# Recognizing a charged helical surface: a minibinder for YqjC

The periplasmic protein YqjC of Enterobacterales presents helices crowded with lysine, arginine and acidic side chains, with small and aliphatic residues between them. Water solvates such a surface well, so a binder must repay the cost of displacing it through well-placed ion pairs, hydrogen bonds and nonpolar packing.

Target sequence: MTFKKTVLLAVTVASLGMMSAAANAAAVTCASKQQSIEEQIQYAQQHNNTHRVAGLQKALSEVKSNCTEAGLRADLQKDVKEKQQKVAERQQELSEAQQTGKTDKISKKEKKLVEAQDELKEAQQALGQ

Starting binder, 63 residues: GDDDDDDDLEEEAERIGRKFLRDNALSFSKKAKKILKAFIKYYKKHGGISEDDMWKIFDKEMN

This is the structural model for those sequences.
């Protein structure tokens, strides 16, 4: 009745405790975006990807010049509202597809609903819930 | 066909392009609409777009 316990213990203990807390708590800020772009520049430079470096450098300049925490929060709040509306639209479309009895239509609308639900969850997490 | 396929393709391209701009805090750029149009045009012409393609297009449209 015993399964590969050793593999689970080695992987889950070290990663779960730190990654879960950081991933769930981090709201998106202008500062975190700047840091992410700076890290991506270093990675692109190490791999001699000159086009990506050039694009990232311009992106960094745009963030420093134009990103404000208040503007970003307003955009994130608007995004949550838009994603909530999209989920409602996909729920209605799925209900209509179910009334047709067409399996291919139903499956397509189910996938679109799941995508909308996932996008809403991402938007809420970026806002900090 | 149903003509919905062309709308689905453009909707997918727009979703990918808007996500790229949000993820990199570029939705505030005055050129964001122009860049998004370029992403959609590329996606429709080539049947897809990679992250590296999006950076090349962004770099080109910014200068």
């Amino acid at each position: 009745m015993t399964f590969k316990k050793t593999v689970l213990l080695a992987v889950t203990v070290a990663s779960l405790g730190m990654m879960s807390a950081a991933a769930n708590a981090a709201a998106v800020t202008c500062a975190s975006k700047q840091q992410s772009i700076e890290e991506q520049i270093q990675y692109a430079q190490q791999h001699n990807n000159t086009h990506r470096v050039a694009g990232l450098q311009k992106a960094l300049s745009e963030v420093k010049s134009n990103c404000t925490e208040a503007g970003l929060r307003a955009d994130l709040q608007k995004d949550v509202k838009e994603k909530q509306q999209k989920v409602a639209e996909r729920q209605q479309e799925l209900s209509e597809a179910q009334q047709t009895g067409k399996t291919d239509k139903i499956s397509k609308k189910e996938k679109k609903l799941v995508e909308a639900q996932d996008e809403l969850k991402e938007a809420q997490q970026a806002l900090g819930q | 066909g149903d003509d919905d396929d062309d709308d689905d393709l453009e909707e997918e391209a727009e979703r990918i392009g808007r996500k790229f701009l949000r993820d990199n805090a570029l939705s505030f750029s005055k050129k964001a609409k122009k860049i998004l149009k370029a992403f959609i045009k590329y996606y429709k012409k080539h049947g897809g777009i990679s992250e590296d393609d999006m950076w090349k297009i962004f770099d080109k449209e910014m200068n």

The structures and effects described here are a model's predictions, plausible but untested by experiment. Each mutant is compared with the parent, the best design up to that point, which stays in place unless a mutant surpasses it. All substitutions are in the binder.

## 1. D8F and E51L

This mutant is predicted to bind the target more avidly than the starting design. In binder helix 1, F8 trades the aspartate's salt bridges with target K108 and K112 for packing against K112. In helix 3, E51 only grazes target R52, and L51 has no persistent partner. Neither substitution can be credited from this comparison alone. Both pass into the new parent.

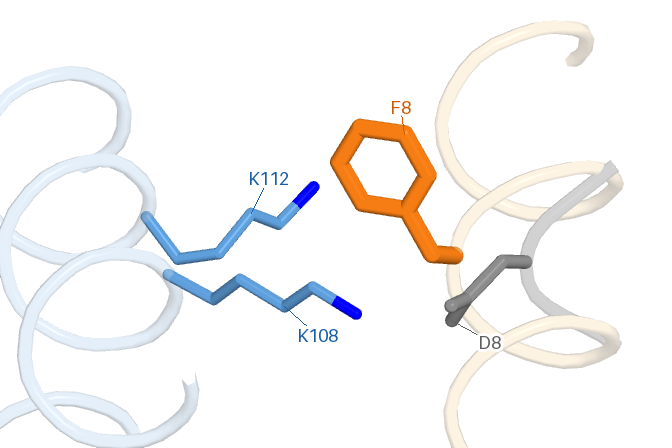
D8F beside target K108 and K112, with the old side chain gray, the new one orange and target residues blue. Throughout, dashed lines are the polar contacts of just the one model drawn; a bond that most other predictions lack is treated as absent in the text.

## 2. S29K and W55D

Predicted affinity is severely compromised, and no reliable binding arrangement emerges. In the parent, loop residue S29 hydrogen-bonds to target E62, while W55 in helix 3 rests against target R52 and L56. The new charges look complementary to E62 and R52, but aspartate cannot replace an indole's broad surface. Either substitution could be responsible.

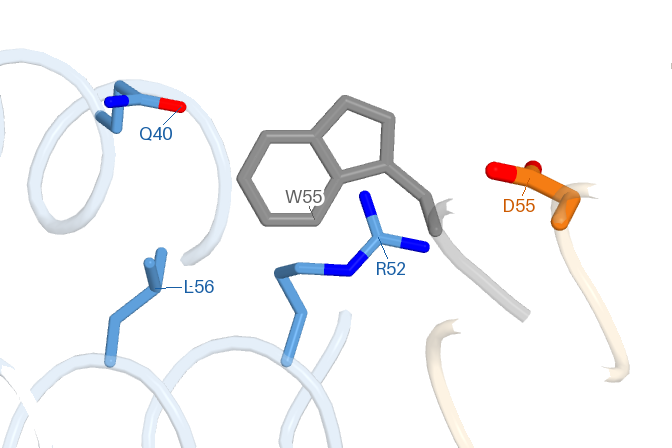
W55D laid onto the parent's pose, with target Q40, R52 and L56.

## 3. F28Y

F28Y is expected to make a far worse binder, with no dependable docking. The parent's F28, in the loop, lies against target K33, N66 and C67. Tyrosine adds only a hydroxyl, which may lack room or shed water without finding a partner.

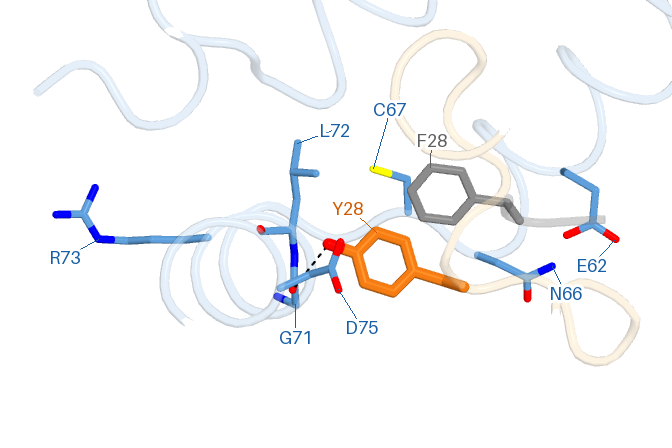
F28Y with target E62, N66, C67, G71, L72, R73 and D75.

## 4. F58Q and D59S

This mutant is predicted to bind much less avidly than the parent, and its placement is uncertain. In helix 3, the parent's F58 covers target R52, G55 and L56, and D59 forms a salt bridge with R52. A ring and a charge disappear together, so their costs cannot be separated.

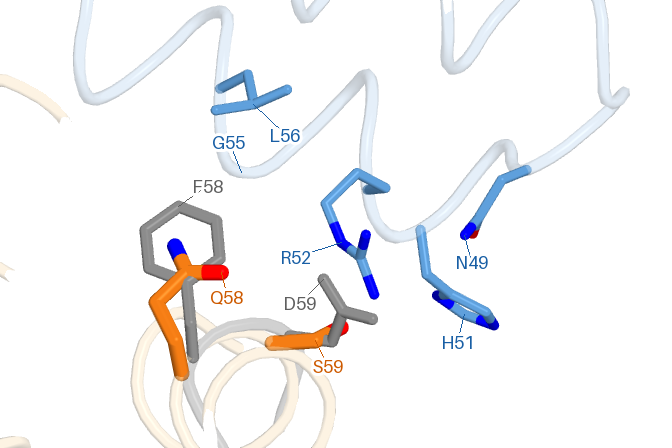
F58Q and D59S laid onto the parent's pose, with target N49, H51, R52, G55 and L56.

## 5. E11I and F58L

Modelled affinity falls steeply, again without a credible complex. Isoleucine cannot maintain the salt bridges from E11, in helix 1, to target K86 and R90. Leucine keeps position 58 nonpolar but lacks the flat face that covers target G55. Either loss might account for the result.

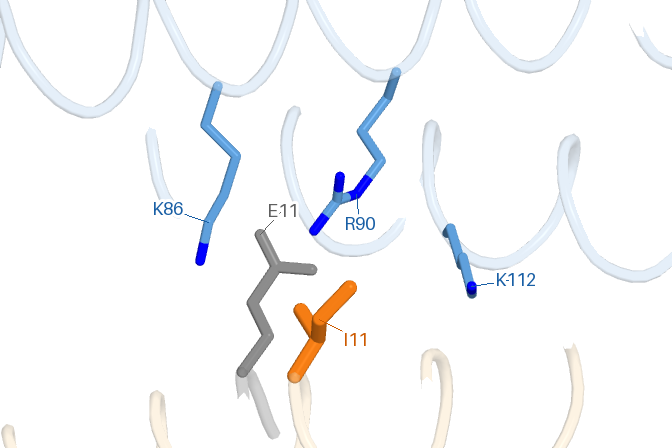
E11I with target K86, R90 and K112.

## 6. F58E

F58E makes for a far worse binder in the prediction, which finds no convincing pose. Here position 58 changes alone. Glycine leaves the target helix exposed at G55, where a ring can lie close. A carboxylate probably pays heavily for burial there, despite nearby target R52.

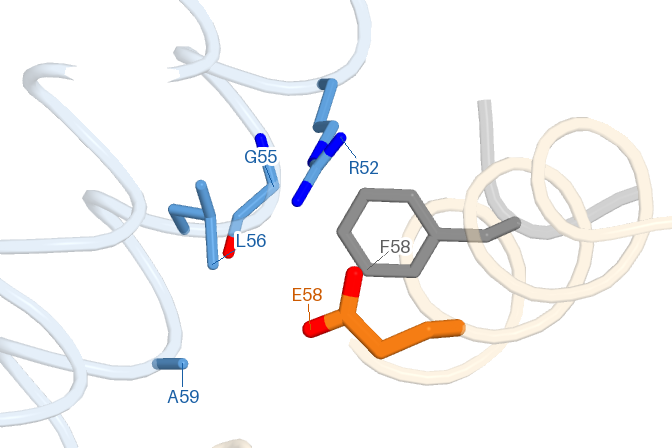
F58E with target R52, G55, L56 and A59.

## 7. F8D

The F8D mutant is predicted to bind more avidly than the parent. Restoring aspartate exchanges packing on target K112 for salt bridges with K108 and K112, a natural match for neighboring lysines.

The binder also shifts. Its A25 and S27 gain backbone hydrogen bonds with target K33, and its L26 meets target I37, while R15 leaves target E119 and F28 leaves target C67. This mutant, retaining E51L, becomes the parent.

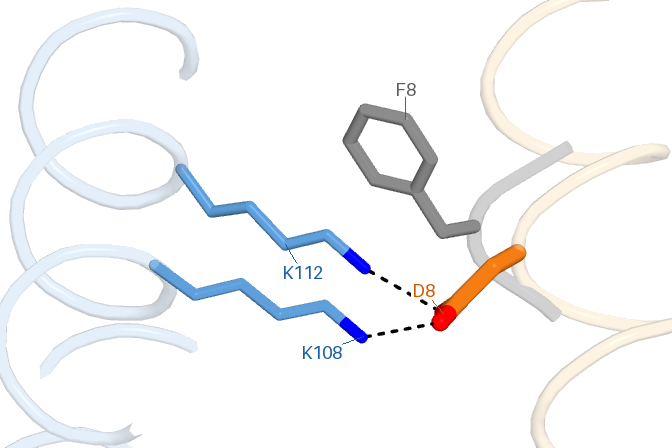
F8D with target K108 and K112.

## 8. A25E

Computed affinity is severely compromised by A25E. Glutamate keeps the alanine's packing and backbone hydrogen bond with target K33, but forms no salt bridge. Nearby, binder N24 stops packing on target Q40, L26 leaves target I37, and S27 loses its bond to K33. The larger, charged side chain seems to unsettle the loop.

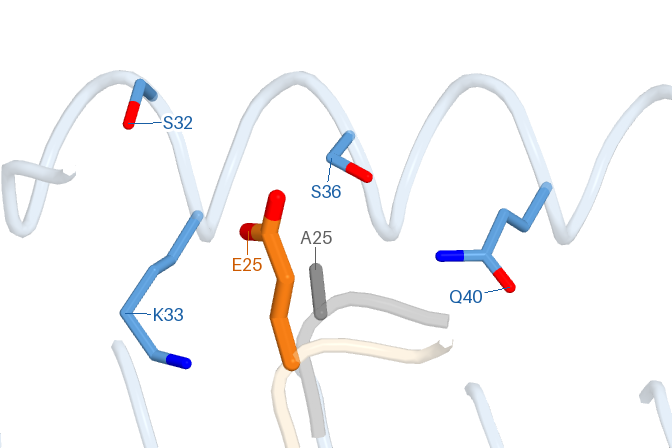
A25E with target S32, K33, S36 and Q40.

## 9. S29A

S29A is predicted to yield a much poorer binder. Removing the hydroxyl abolishes the hydrogen bond to target E62, leaving only a glancing contact. The binder moves, separating its R22 from target E122 and its N24 from target Q40. This small polar contact apparently helps position the loop.

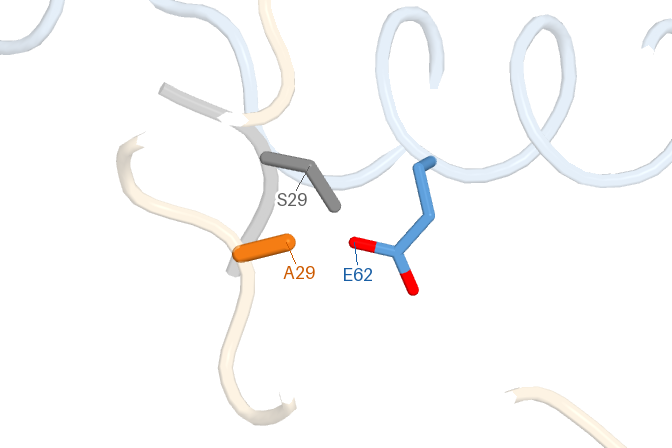
S29A with target E62.

## 10. E11M and L26M

This mutant is expected to bind far less avidly than the parent. M11 lies against target K86 and R90 but forfeits the glutamate's salt bridges to R90 and K112. M26 loses the leucine's contact with target I37. In a shifted pose, binder D4 and D5 pair with target K109 and K108, while the links to target E122 and Q40 break. The substitutions' separate effects are unresolved.

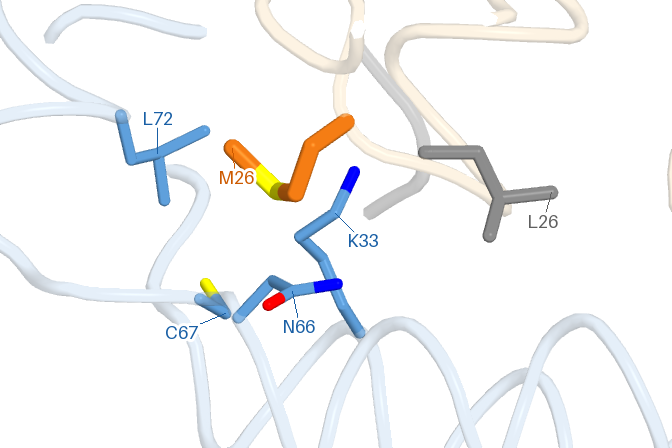
L26M with target K33, N66, C67 and L72, the old binder laid onto the new pose.

## 11. F28I and D59H

Predicted affinity is compromised. In this parent, F28 nestles against target L72, D75, L76 and D79, whereas I28 merely brushes target N66. H59 contacts target A54 and G55, giving up the aspartate's bonds to target H51 and K58. The binder shifts as well, so the decline cannot be assigned to one position.

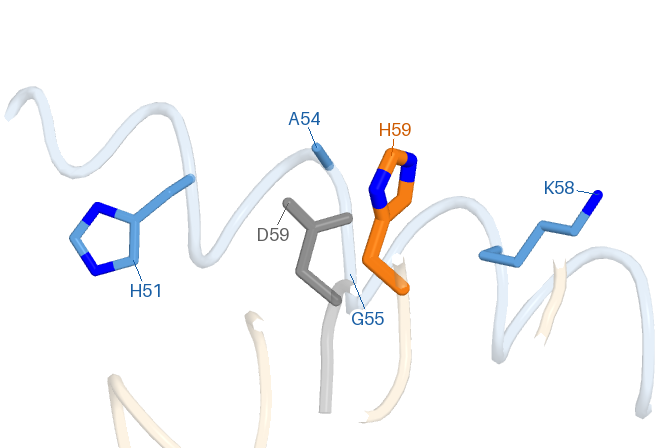
D59H with target H51, A54, G55 and K58.

## 12. S27W and N63D

Together these are expected to make a far worse binder. W27 reaches target L72 and D75, and terminal D63 turns a hydrogen bond with target K58 into a salt bridge. However, the backbone hydrogen bonds from binder positions 25 and 27 to target K33 vanish, and binder R22, now paired with target D79, approaches the like charge of K83. Disturbance of the loop may outweigh the gains, though neither substitution is tested alone.

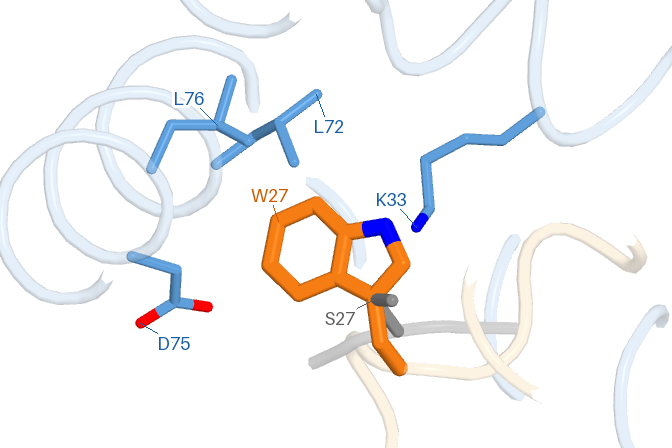
S27W with target K33, L72, D75 and L76.

## 13. R22K

The R22K mutant is predicted to bind much less avidly than the parent. In helix 1, arginine both packs against and pairs with target E122, while lysine pairs with target D79 instead. Binder N24, A25 and L26 lose contacts with target Q40, K33 and I37, respectively. Charge is conserved, so the guanidinium group's reach and shape probably matter.

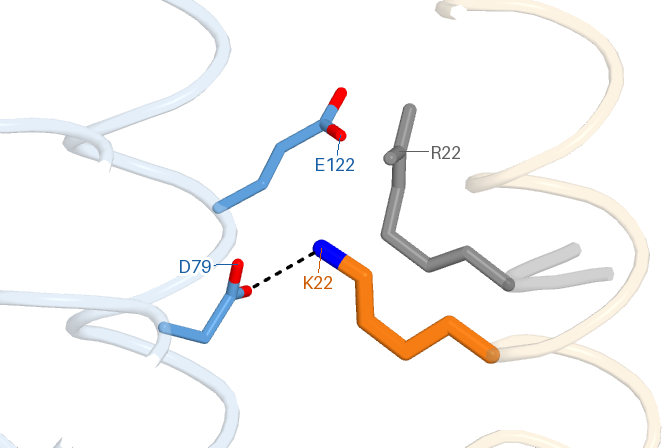
R22K with target D79 and E122.

## 14. F58R

Modelled affinity drops sharply with F58R, and no trustworthy pose remains. The parent's ring sits over target G55 and A59. Arginine fares as poorly as glutamate did, suggesting that this small nonpolar patch rejects charge of either sign.

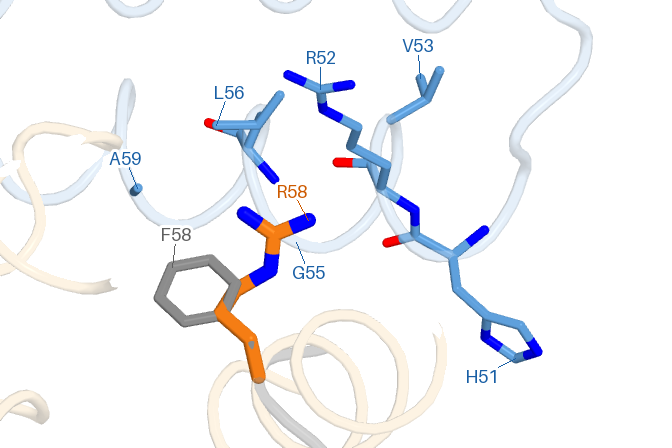
F58R laid onto the parent's pose, with target H51, R52, V53, G55, L56 and A59.

## 15. E11Q and F58Y

The pair makes for a worse binder in the model. Y58 still covers target G55 and A59 and also meets target K58. Neutral Q11 loses the salt bridges to target R90 and K112, and the binder shifts. Of the replacements at position 58, only tyrosine preserves a defined complex, hinting that the ring matters, but its own cost is entangled with that of E11Q.

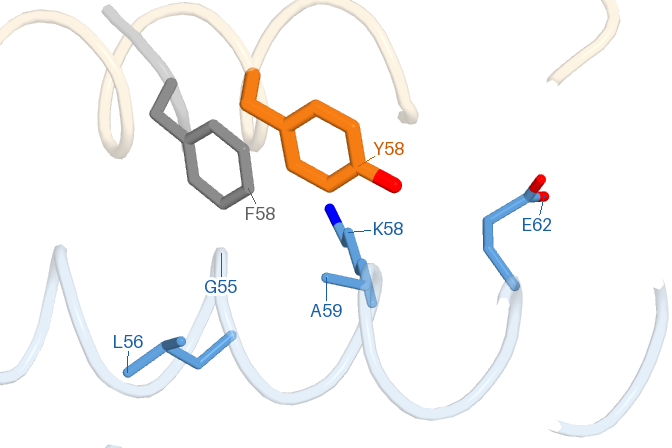
F58Y with target G55, L56, K58, A59 and E62.

## 16. D59H

The D59H mutant is expected to bind less avidly than the parent. Histidine still contacts target H51 and hydrogen-bonds to its backbone, but loses the salt bridge and backbone hydrogen bond with target K58, probably the main cost. Since D59H alone is unfavorable, mutant 11 says little about F28I.

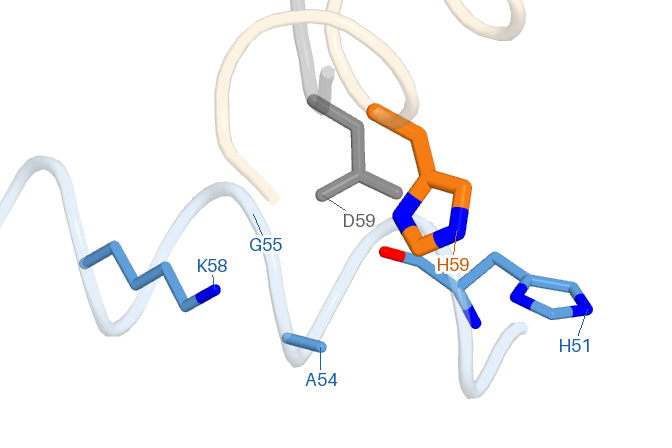
D59H with target H51, A54, G55 and K58.

## What the target wants

The best design is mutant 7: GDDDDDDDLEEEAERIGRKFLRDNALSFSKKAKKILKAFIKYYKKHGGISLDDMWKIFDKEMN

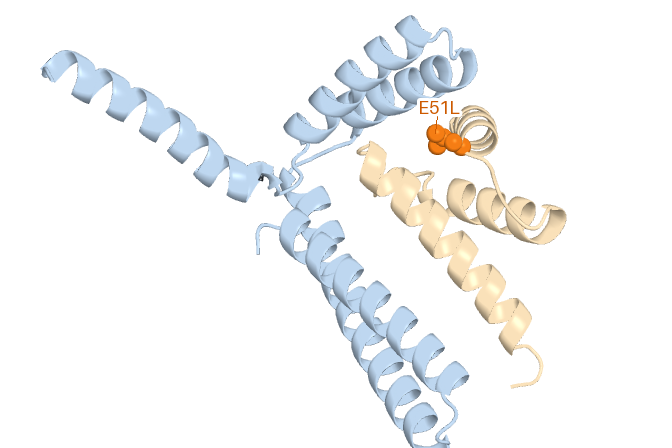
The final complex, with the target pale blue, the binder pale orange and the side chain differing from the start as orange spheres.

Its interface is modelled with confidence, and it is predicted to bind far better than the starting design, although it differs only by E51L. Direct contacts do not explain this gain, since binder L51 has no lasting target partner.

In binder helix 1, the predictions favor aspartate at 8 for target K108 and K112, and arginine at 22 for target E122. Glutamate at 11 suits target R90 and K112, although it is never changed alone.

In the binder loop, they favor a small residue at 25, backbone bonding to target K33, phenylalanine at 28 against target L72 and L76, and serine at 29 for target E62.

In binder helix 3, they favor leucine at 51, phenylalanine at 58 over target G55 and A59, and aspartate at 59 for target H51 and K58. On less direct evidence, they also favor tryptophan at 55 against target R52 and L56.

They disfavor charge at binder position 58, added bulk in the loop, and even the seemingly conservative F28Y and R22K.